User: How can a nanobody bind a helical surface where leucines and aromatic rings lie among charged arginines? The target is a helix-turn-helix domain-containing protein from Enterobacteriaceae.

Target: MDWIESDLSRRMTSAEVGQRAGYTRWHLQRLFKQVTGYTLVGYIRGRRMTVASELLRNSSLSIFDIHIQVGYDYGATFCYAFKQYFGMSASAFRNSNSDFSSKLIPPLR

Starting nanobody: QVQLQESGGGLVQAGGSLRLSCAASGSISRMLVAGWYRQAPGKQREFVAISVLSATLYAGSVKGRFTISRDNAKNTVYLQMNSLEPEDTAVYYCNVFSIFGDYWGQGTQVTVSA

Backbone model:
């Protein structure tokens, strides 16, 4: 659990953003949250999970292919993140009719 | 496979203007954050301007002189630079975040002569 959450946070952490953008990480994070209501990391995670959920129910793509399409490097990381986000595995999600619309994040305009 | 390409740099006299463009090639999802950064010789890369939707943020040294804008239909980011000074001399880089990651251009040189 902790290594998967740490890996996602490390990829999109303020430190990584700050290194690439110099010392503007707080300004970027602050502006993004003010405008959108989400942290940058939280928005990216939520959008990836939302797109994955749509692919699971609206396509026959394998879970392996889905994790690649939504930008995860490893299937195990995707599967853990998916279960943490929706409370069930990607496989179970595909086969269920449960309504998760309150967890879905629309694309920004 | 996404590549960002900056253009519009060059040599200009102090007080002059330049407009930088940054176009994304390849398939990019929506630009979540677009920005401009610069690096002068011997210095660290520094923030210039950031755009999120219609909101903008500028470094204090360029506020009022520089304007960031974007055209989401063309996946292009712009930096209008007015009242240029020799201290603005640097390589300018564009940066775009999408849900698939962040992307950087290779940079365009801006040189402002006294």
């Amino acid at each position: 659990m902790d290594w998967i959450e740490s890996d996602l946070s490390r990829r999109m952490t303020s430190a990584e953003v700050g290194q690439r953008a110099g010392y503007t990480r707080w300004h970027l994070q602050r502006l993004f949250k003010q405008v959108t209501g989400y942290t940058l990391v939280g928005y990216i995670r939520g959008r990836r999970m939302t797109v994955a959920s749509e692919l699971l129910r609206n396509s026959s793509l394998s879970i392996f292919d889905i994790h690649i399409q939504v930008g995860y490097d490893y299937g195990a990381t995707f599967c853990y993140a998916f279960k943490q986000y929706f409370g069930m595995s990607a496989s179970a999600f595909r086969n269920s009719n449960s309504d998760f619309s309150s967890k879905l994040i629309p694309p920004l305009r | 496979q996404v590549q960002l390409q900056e253009s519009g740099g060059g040599l200009v006299q102090a007080g002059g203007s330049l407009r930088l463009s940054c176009a994304a090639s390849g398939s990019i999802s929506r630009m979540l954050v677009a920005g401009w950064y610069r690096q002068a010789p011997g210095k660290q890369r520094e923030f210039v301007a950031i755009s999120v939707l219609s909101a903008t943020l500028y470094a204090g040294s360029v506020k009022g002189r520089f304007t960031i804008s974007r055209d989401n239909a063309k996946n292009t980011v712009y930096l209008q630079m007015n009242s240029l000074e020799p201290e603005d001399t640097a390589v300018y880089y564009c940066n775009v975040f999408s849900i698939f990651g962040d992307y950087w251009g290779q940079g365009t040189q801006v040189t402002v002569s006294a």

Advisor: It has to bury greasy surface without stranding charges away from water. The structures here are computed, as is every verdict on whether binding rises, falls or holds; nothing is measured. Numbering is sequential along each chain, not by an antibody scheme.

User: What does the binder substitution p.Leu32Glu do?

Advisor: Computed binding goes down. In CDR1, Leu32 rests against target Tyr43 and Ile44, while the glutamate variant cannot be placed reliably. Burying a charge there is probably costly.

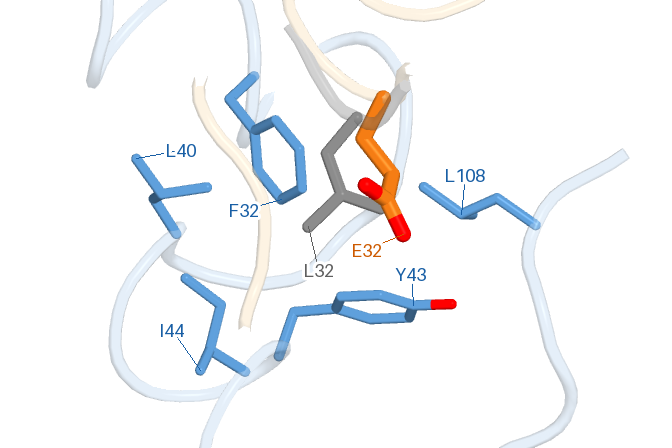
The p.Leu32Glu variant is overlaid on the earlier pose near target Tyr43 and Ile44, with the old side chain gray, the new orange and target residues blue. Each close-up shows one of several predicted models, with close polar atoms joined by dashes; the text goes by what most predictions agree on, which may be fewer bonds.

User: And p.Leu32Trp?

Advisor: Predicted affinity is lower, again without a trustworthy pose. Tryptophan is hydrophobic, but its double ring may be too bulky for leucine's place beside target Tyr43 and Ile44.

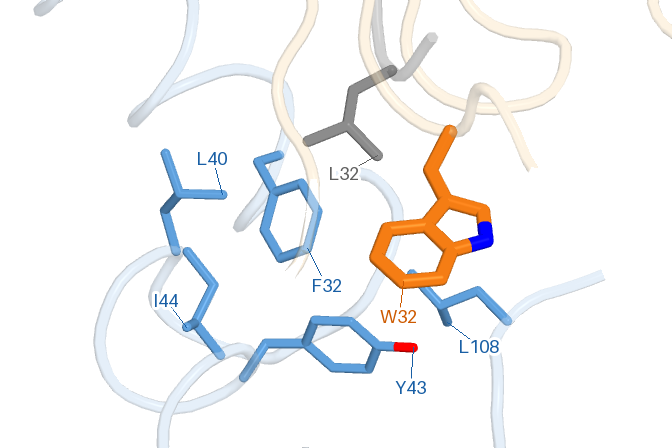
The p.Leu32Trp substitution appears with target Phe32, Tyr43 and Ile44.

User: What about p.Thr56Ala in CDR2?

Advisor: It is predicted to be harmless. The pose moves, but either side chain only grazes target Leu31, suggesting little depends on it. The starting design remains the baseline.

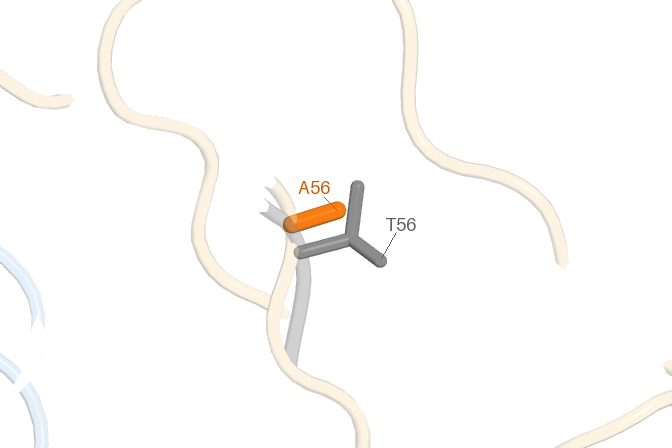
The p.Thr56Ala substitution has no target residue near enough to draw.

User: How does p.Phe97Ile in CDR3 fare?

Advisor: Computed binding goes up, making this the baseline. Phenylalanine presses against target Leu28 and Leu40, whereas isoleucine just brushes those and Ile44. Lighter contact does not itself explain the gain, though a smaller side chain may ease crowding.

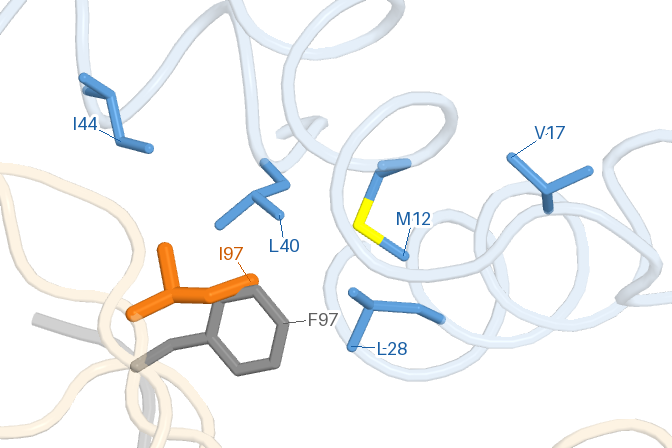
The p.Phe97Ile substitution is shown among target Leu28, Leu40 and Ile44.

User: What if p.Leu32Ser and p.Leu57Ile come together?

Advisor: Predicted affinity is far lower, and no dependable pose emerges. Binder Leu32 had covered target Tyr43 and Ile44, while Leu57 in CDR2 only skimmed target His27 and Leu31. Small, polar serine is the likelier culprit, but this round cannot separate the two.

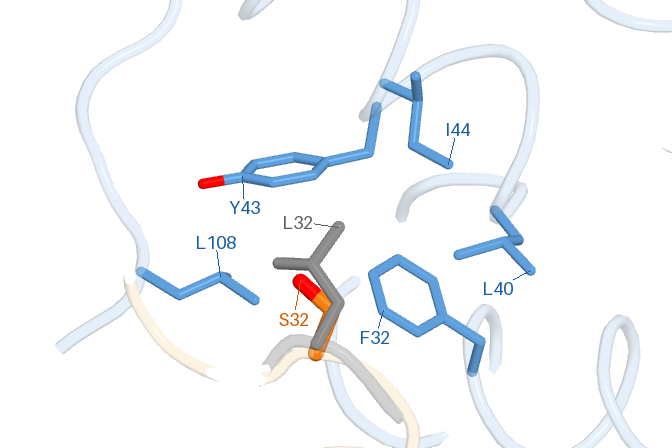
The p.Leu32Ser substitution is overlaid on the earlier pose near target Tyr43 and Ile44.

User: And p.Arg30Leu with p.Asp102Ser?

Advisor: The pair is predicted to be harmless, and the baseline stands. In CDR1, leucine retains arginine's contact with target Leu108 but loses its hydrogen bond to the Arg109 backbone. In CDR3, serine meets target Trp3, where aspartate had no stable partner. Binder Val33 leaves target Phe32, so gains and losses may cancel.

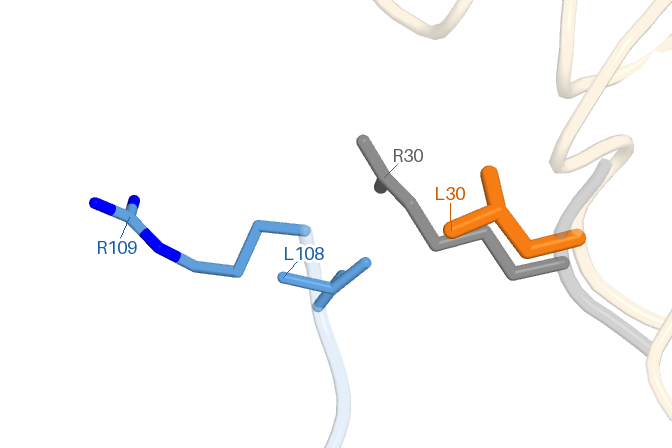
The p.Arg30Leu substitution is drawn with target Leu108 and Arg109.

User: What comes of p.Leu53Ala plus p.Leu57Glu?

Advisor: Predicted affinity is higher, and both CDR2 substitutions join the baseline. Alanine mostly gives up leucine's contact with target Val35. Glutamate, replacing a leucine that hardly reached the target, lies against its His27 and forms a salt bridge with its Arg30. The pose shifts, bringing binder Phe47 and Ile50 onto target His27 and binder Leu32 onto target Leu108. The charge pairing plausibly helps, although neither substitution is tested alone.

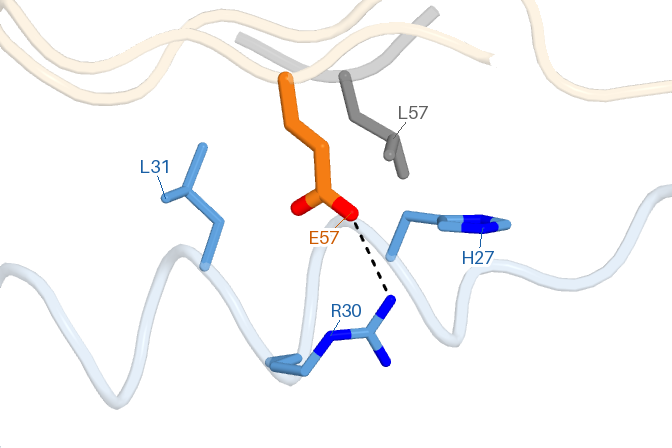
The p.Leu57Glu substitution appears beside target His27, Arg30 and Leu31.

User: What does p.Gly101Ile do in CDR3?

Advisor: It is predicted to be harmful. Glycine scarcely meets target Trp3, while isoleucine reaches target Ser9, Arg10 and Arg11 in a shifted pose. The loop gains contacts with target Met12 and Arg47, but binder Ile97 leaves target Leu28 and Leu40, and binder Phe100 loses its backbone hydrogen bond to target Trp3. The added bulk seems to displace the loop.

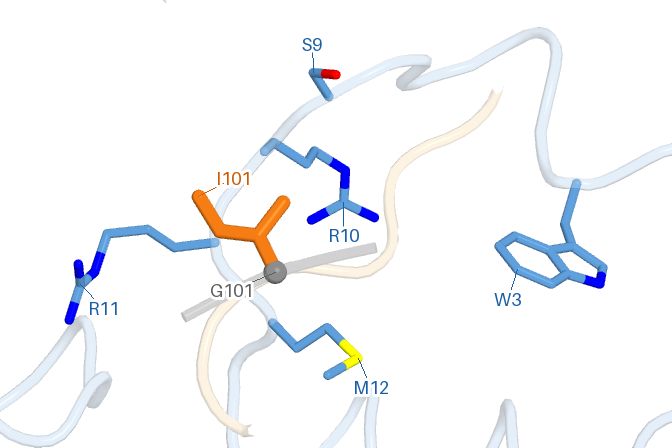
The p.Gly101Ile substitution is shown with target Trp3, Ser9, Arg10 and Arg11.

User: And reversing a charge with p.Arg30Glu?

Advisor: Computed binding holds steady, as does the baseline. A hydrogen bond to the target's Arg109 backbone gives way to a salt bridge with its Arg47. Elsewhere, binder Ile50 loses target His27 and Leu31, perhaps offsetting any benefit.

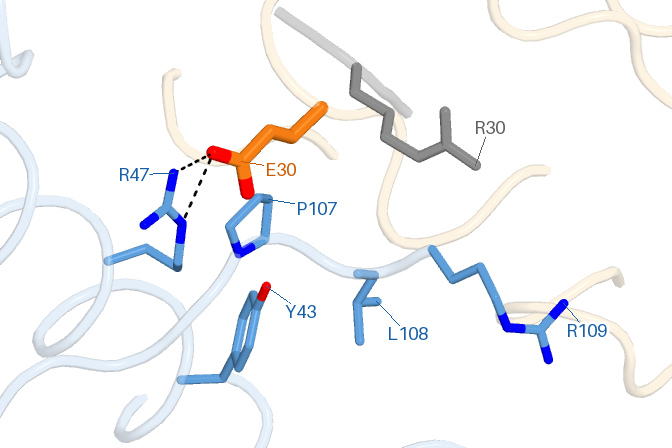
The p.Arg30Glu substitution is drawn near target Arg47 and Arg109.

User: How about p.Leu32Val?

Advisor: It is predicted to be harmless but is not kept. Valine retains target Tyr43 and Ile44 and trades Leu108 for Phe32, while binder Ile97 loses target Leu28 and Leu40. A smaller hydrophobic group apparently suffices.

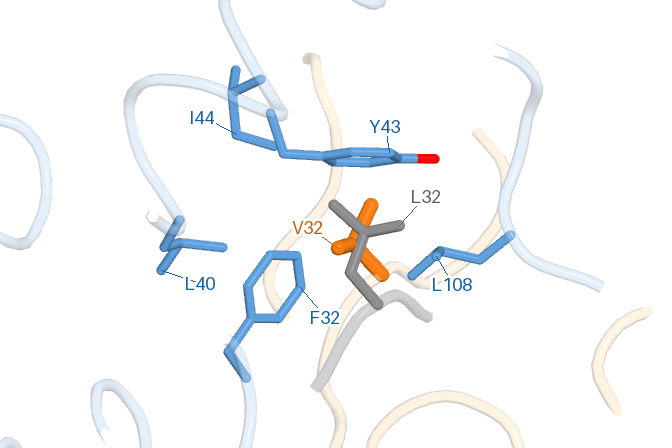
The p.Leu32Val substitution sits among target Phe32, Tyr43, Ile44 and Leu108.

User: And p.Ile97Val?

Advisor: Predicted affinity is about the same, so isoleucine stays. In this baseline it contacts target Leu28 and Leu40, and valine keeps only Leu40. Either compact, branched side chain seems to fit.

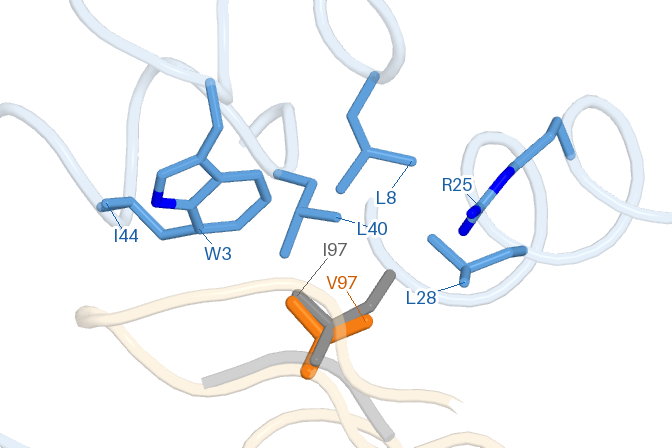
The p.Ile97Val substitution appears with target Leu28 and Leu40.

User: What happens with p.Asp102Thr?

Advisor: Computed binding goes down. Aspartate now lies against target Trp3 and forms a salt bridge with Arg25, despite the target's like-charged Asp7 nearby. Threonine touches target Met12 instead, and the pose shifts, pulling binder Ile50 off target His27 and Leu31. The lost bridge may matter: serine was tolerated in a paired substitution, but that baseline had no bridge to lose.

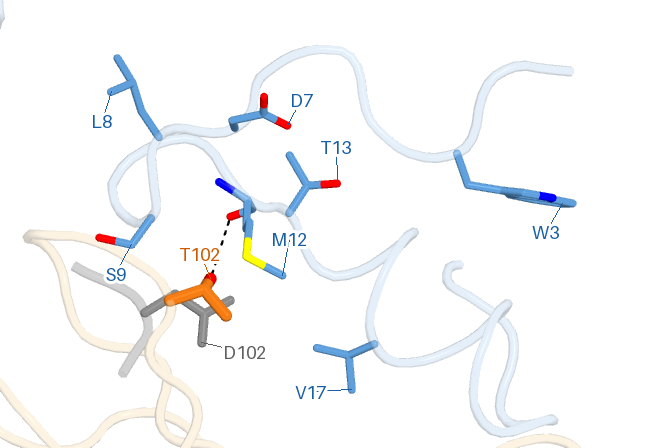
The p.Asp102Thr substitution is shown near target Trp3, Asp7 and Met12.

User: What about p.Ile99Asp in CDR3?

Advisor: It is predicted to be harmful. Isoleucine contacts target Ile44 and hydrogen-bonds through its backbone to target Arg48. Aspartate instead forms a salt bridge with target Arg47, and binder Phe100 moves onto target Arg48 and Val51. The new charge pair probably cannot repay the lost hydrophobic contact and the loop's rearrangement.

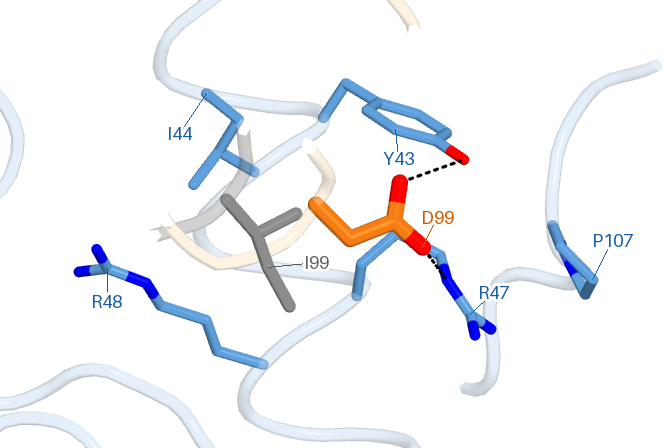
The p.Ile99Asp substitution is drawn with target Ile44, Arg47 and Arg48.

User: How does p.Phe100Leu turn out?

Advisor: Computed binding goes up, and this CDR3 substitution enters the baseline. Phenylalanine lies on target Gly71 with a backbone hydrogen bond to target Trp3; leucine settles against target Val70 instead. A snugger aliphatic fit may outweigh the lost bond.

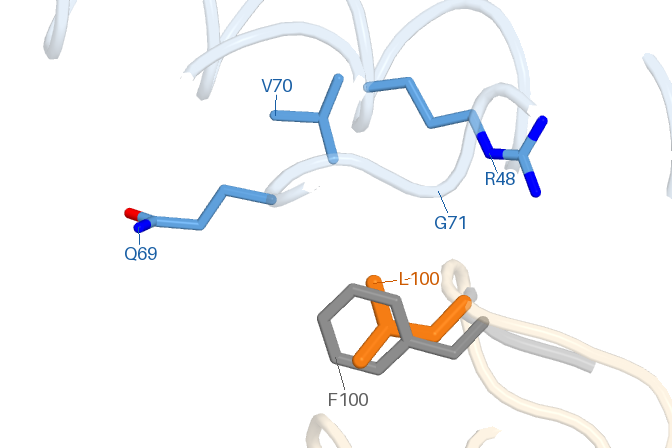
The p.Phe100Leu substitution appears beside target Val70 and Gly71.

User: And p.Gly101Leu?

Advisor: Predicted affinity is lower. Glycine's faint contact with target Trp3 gives way to leucine against target Arg11, while binder Tyr37 loses target Arg25 and binder Ile50 loses target His27. As with isoleucine, the loop may need glycine's small size or flexibility.

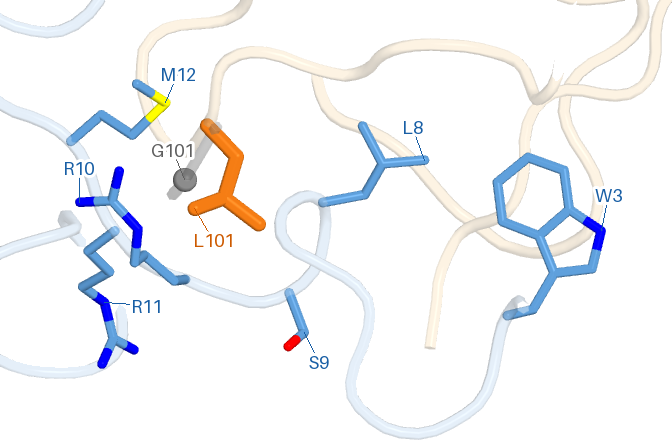
The p.Gly101Leu substitution is shown near target Trp3 and Arg11.

User: What do p.Leu32Phe and p.Tyr58Ala do together?

Advisor: Computed binding stays level, leaving the baseline unchanged. Phenylalanine keeps leucine's contacts with target Tyr43, Ile44 and Leu108 and adds Arg47, so a single ring seems to fit. Position 58 in CDR2 has no lasting target contact either way. Binder Ile99 gains target Val51, but binder Leu100 and Asp102 lose their packing on target Val70 and Trp3, respectively.

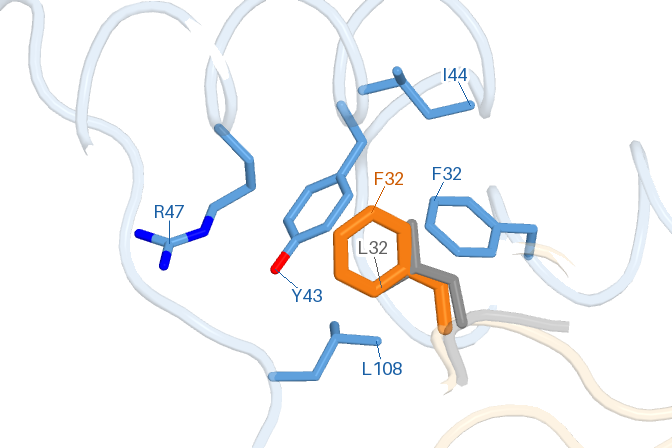
The p.Leu32Phe substitution is drawn among target Tyr43, Ile44, Arg47 and Leu108.

User: Which design is best overall?

Advisor: The one carrying p.Leu53Ala, p.Leu57Glu, p.Phe97Ile and p.Phe100Leu. Its predicted affinity is far higher than the starting design's, and its interface is modelled with confidence.

Final nanobody: QVQLQESGGGLVQAGGSLRLSCAASGSISRMLVAGWYRQAPGKQREFVAISVASATEYAGSVKGRFTISRDNAKNTVYLQMNSLEPEDTAVYYCNVISILGDYWGQGTQVTVSA

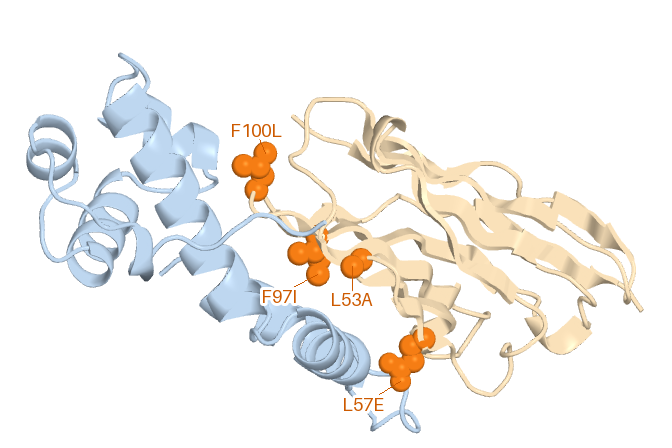
The final complex shows the target in pale blue, the binder in pale orange and the side chains that differ from the start as orange spheres.

User: So what does this target want from a binder?

Advisor: The predictions favor hydrophobic cover with well-placed acids. Binder position 32 suits leucine, valine or apparently phenylalanine against target Tyr43 and Ile44. Binder Val33, Ile50 and Val52, never varied, cover the target's Leu28, Leu31, Phe32 and Val35 patch. In CDR3, compact aliphatic residues are preferred to phenylalanine: isoleucine or valine at 97, where the final isoleucine meets target Trp3, and leucine at 100, against target Val70. Binder Ile99, beside target Arg48, is best retained.

Binder Glu57 pairs with target Arg30, and binder Asp102 with target Arg25, which binder Tyr37, Asn95 and Trp104 also contact. Binder positions 30, 56 and 58 look permissive. The predictions argue against glutamate, tryptophan and probably serine at 32, aspartate at 99, bulk at 101 and giving up the salt bridge at 102.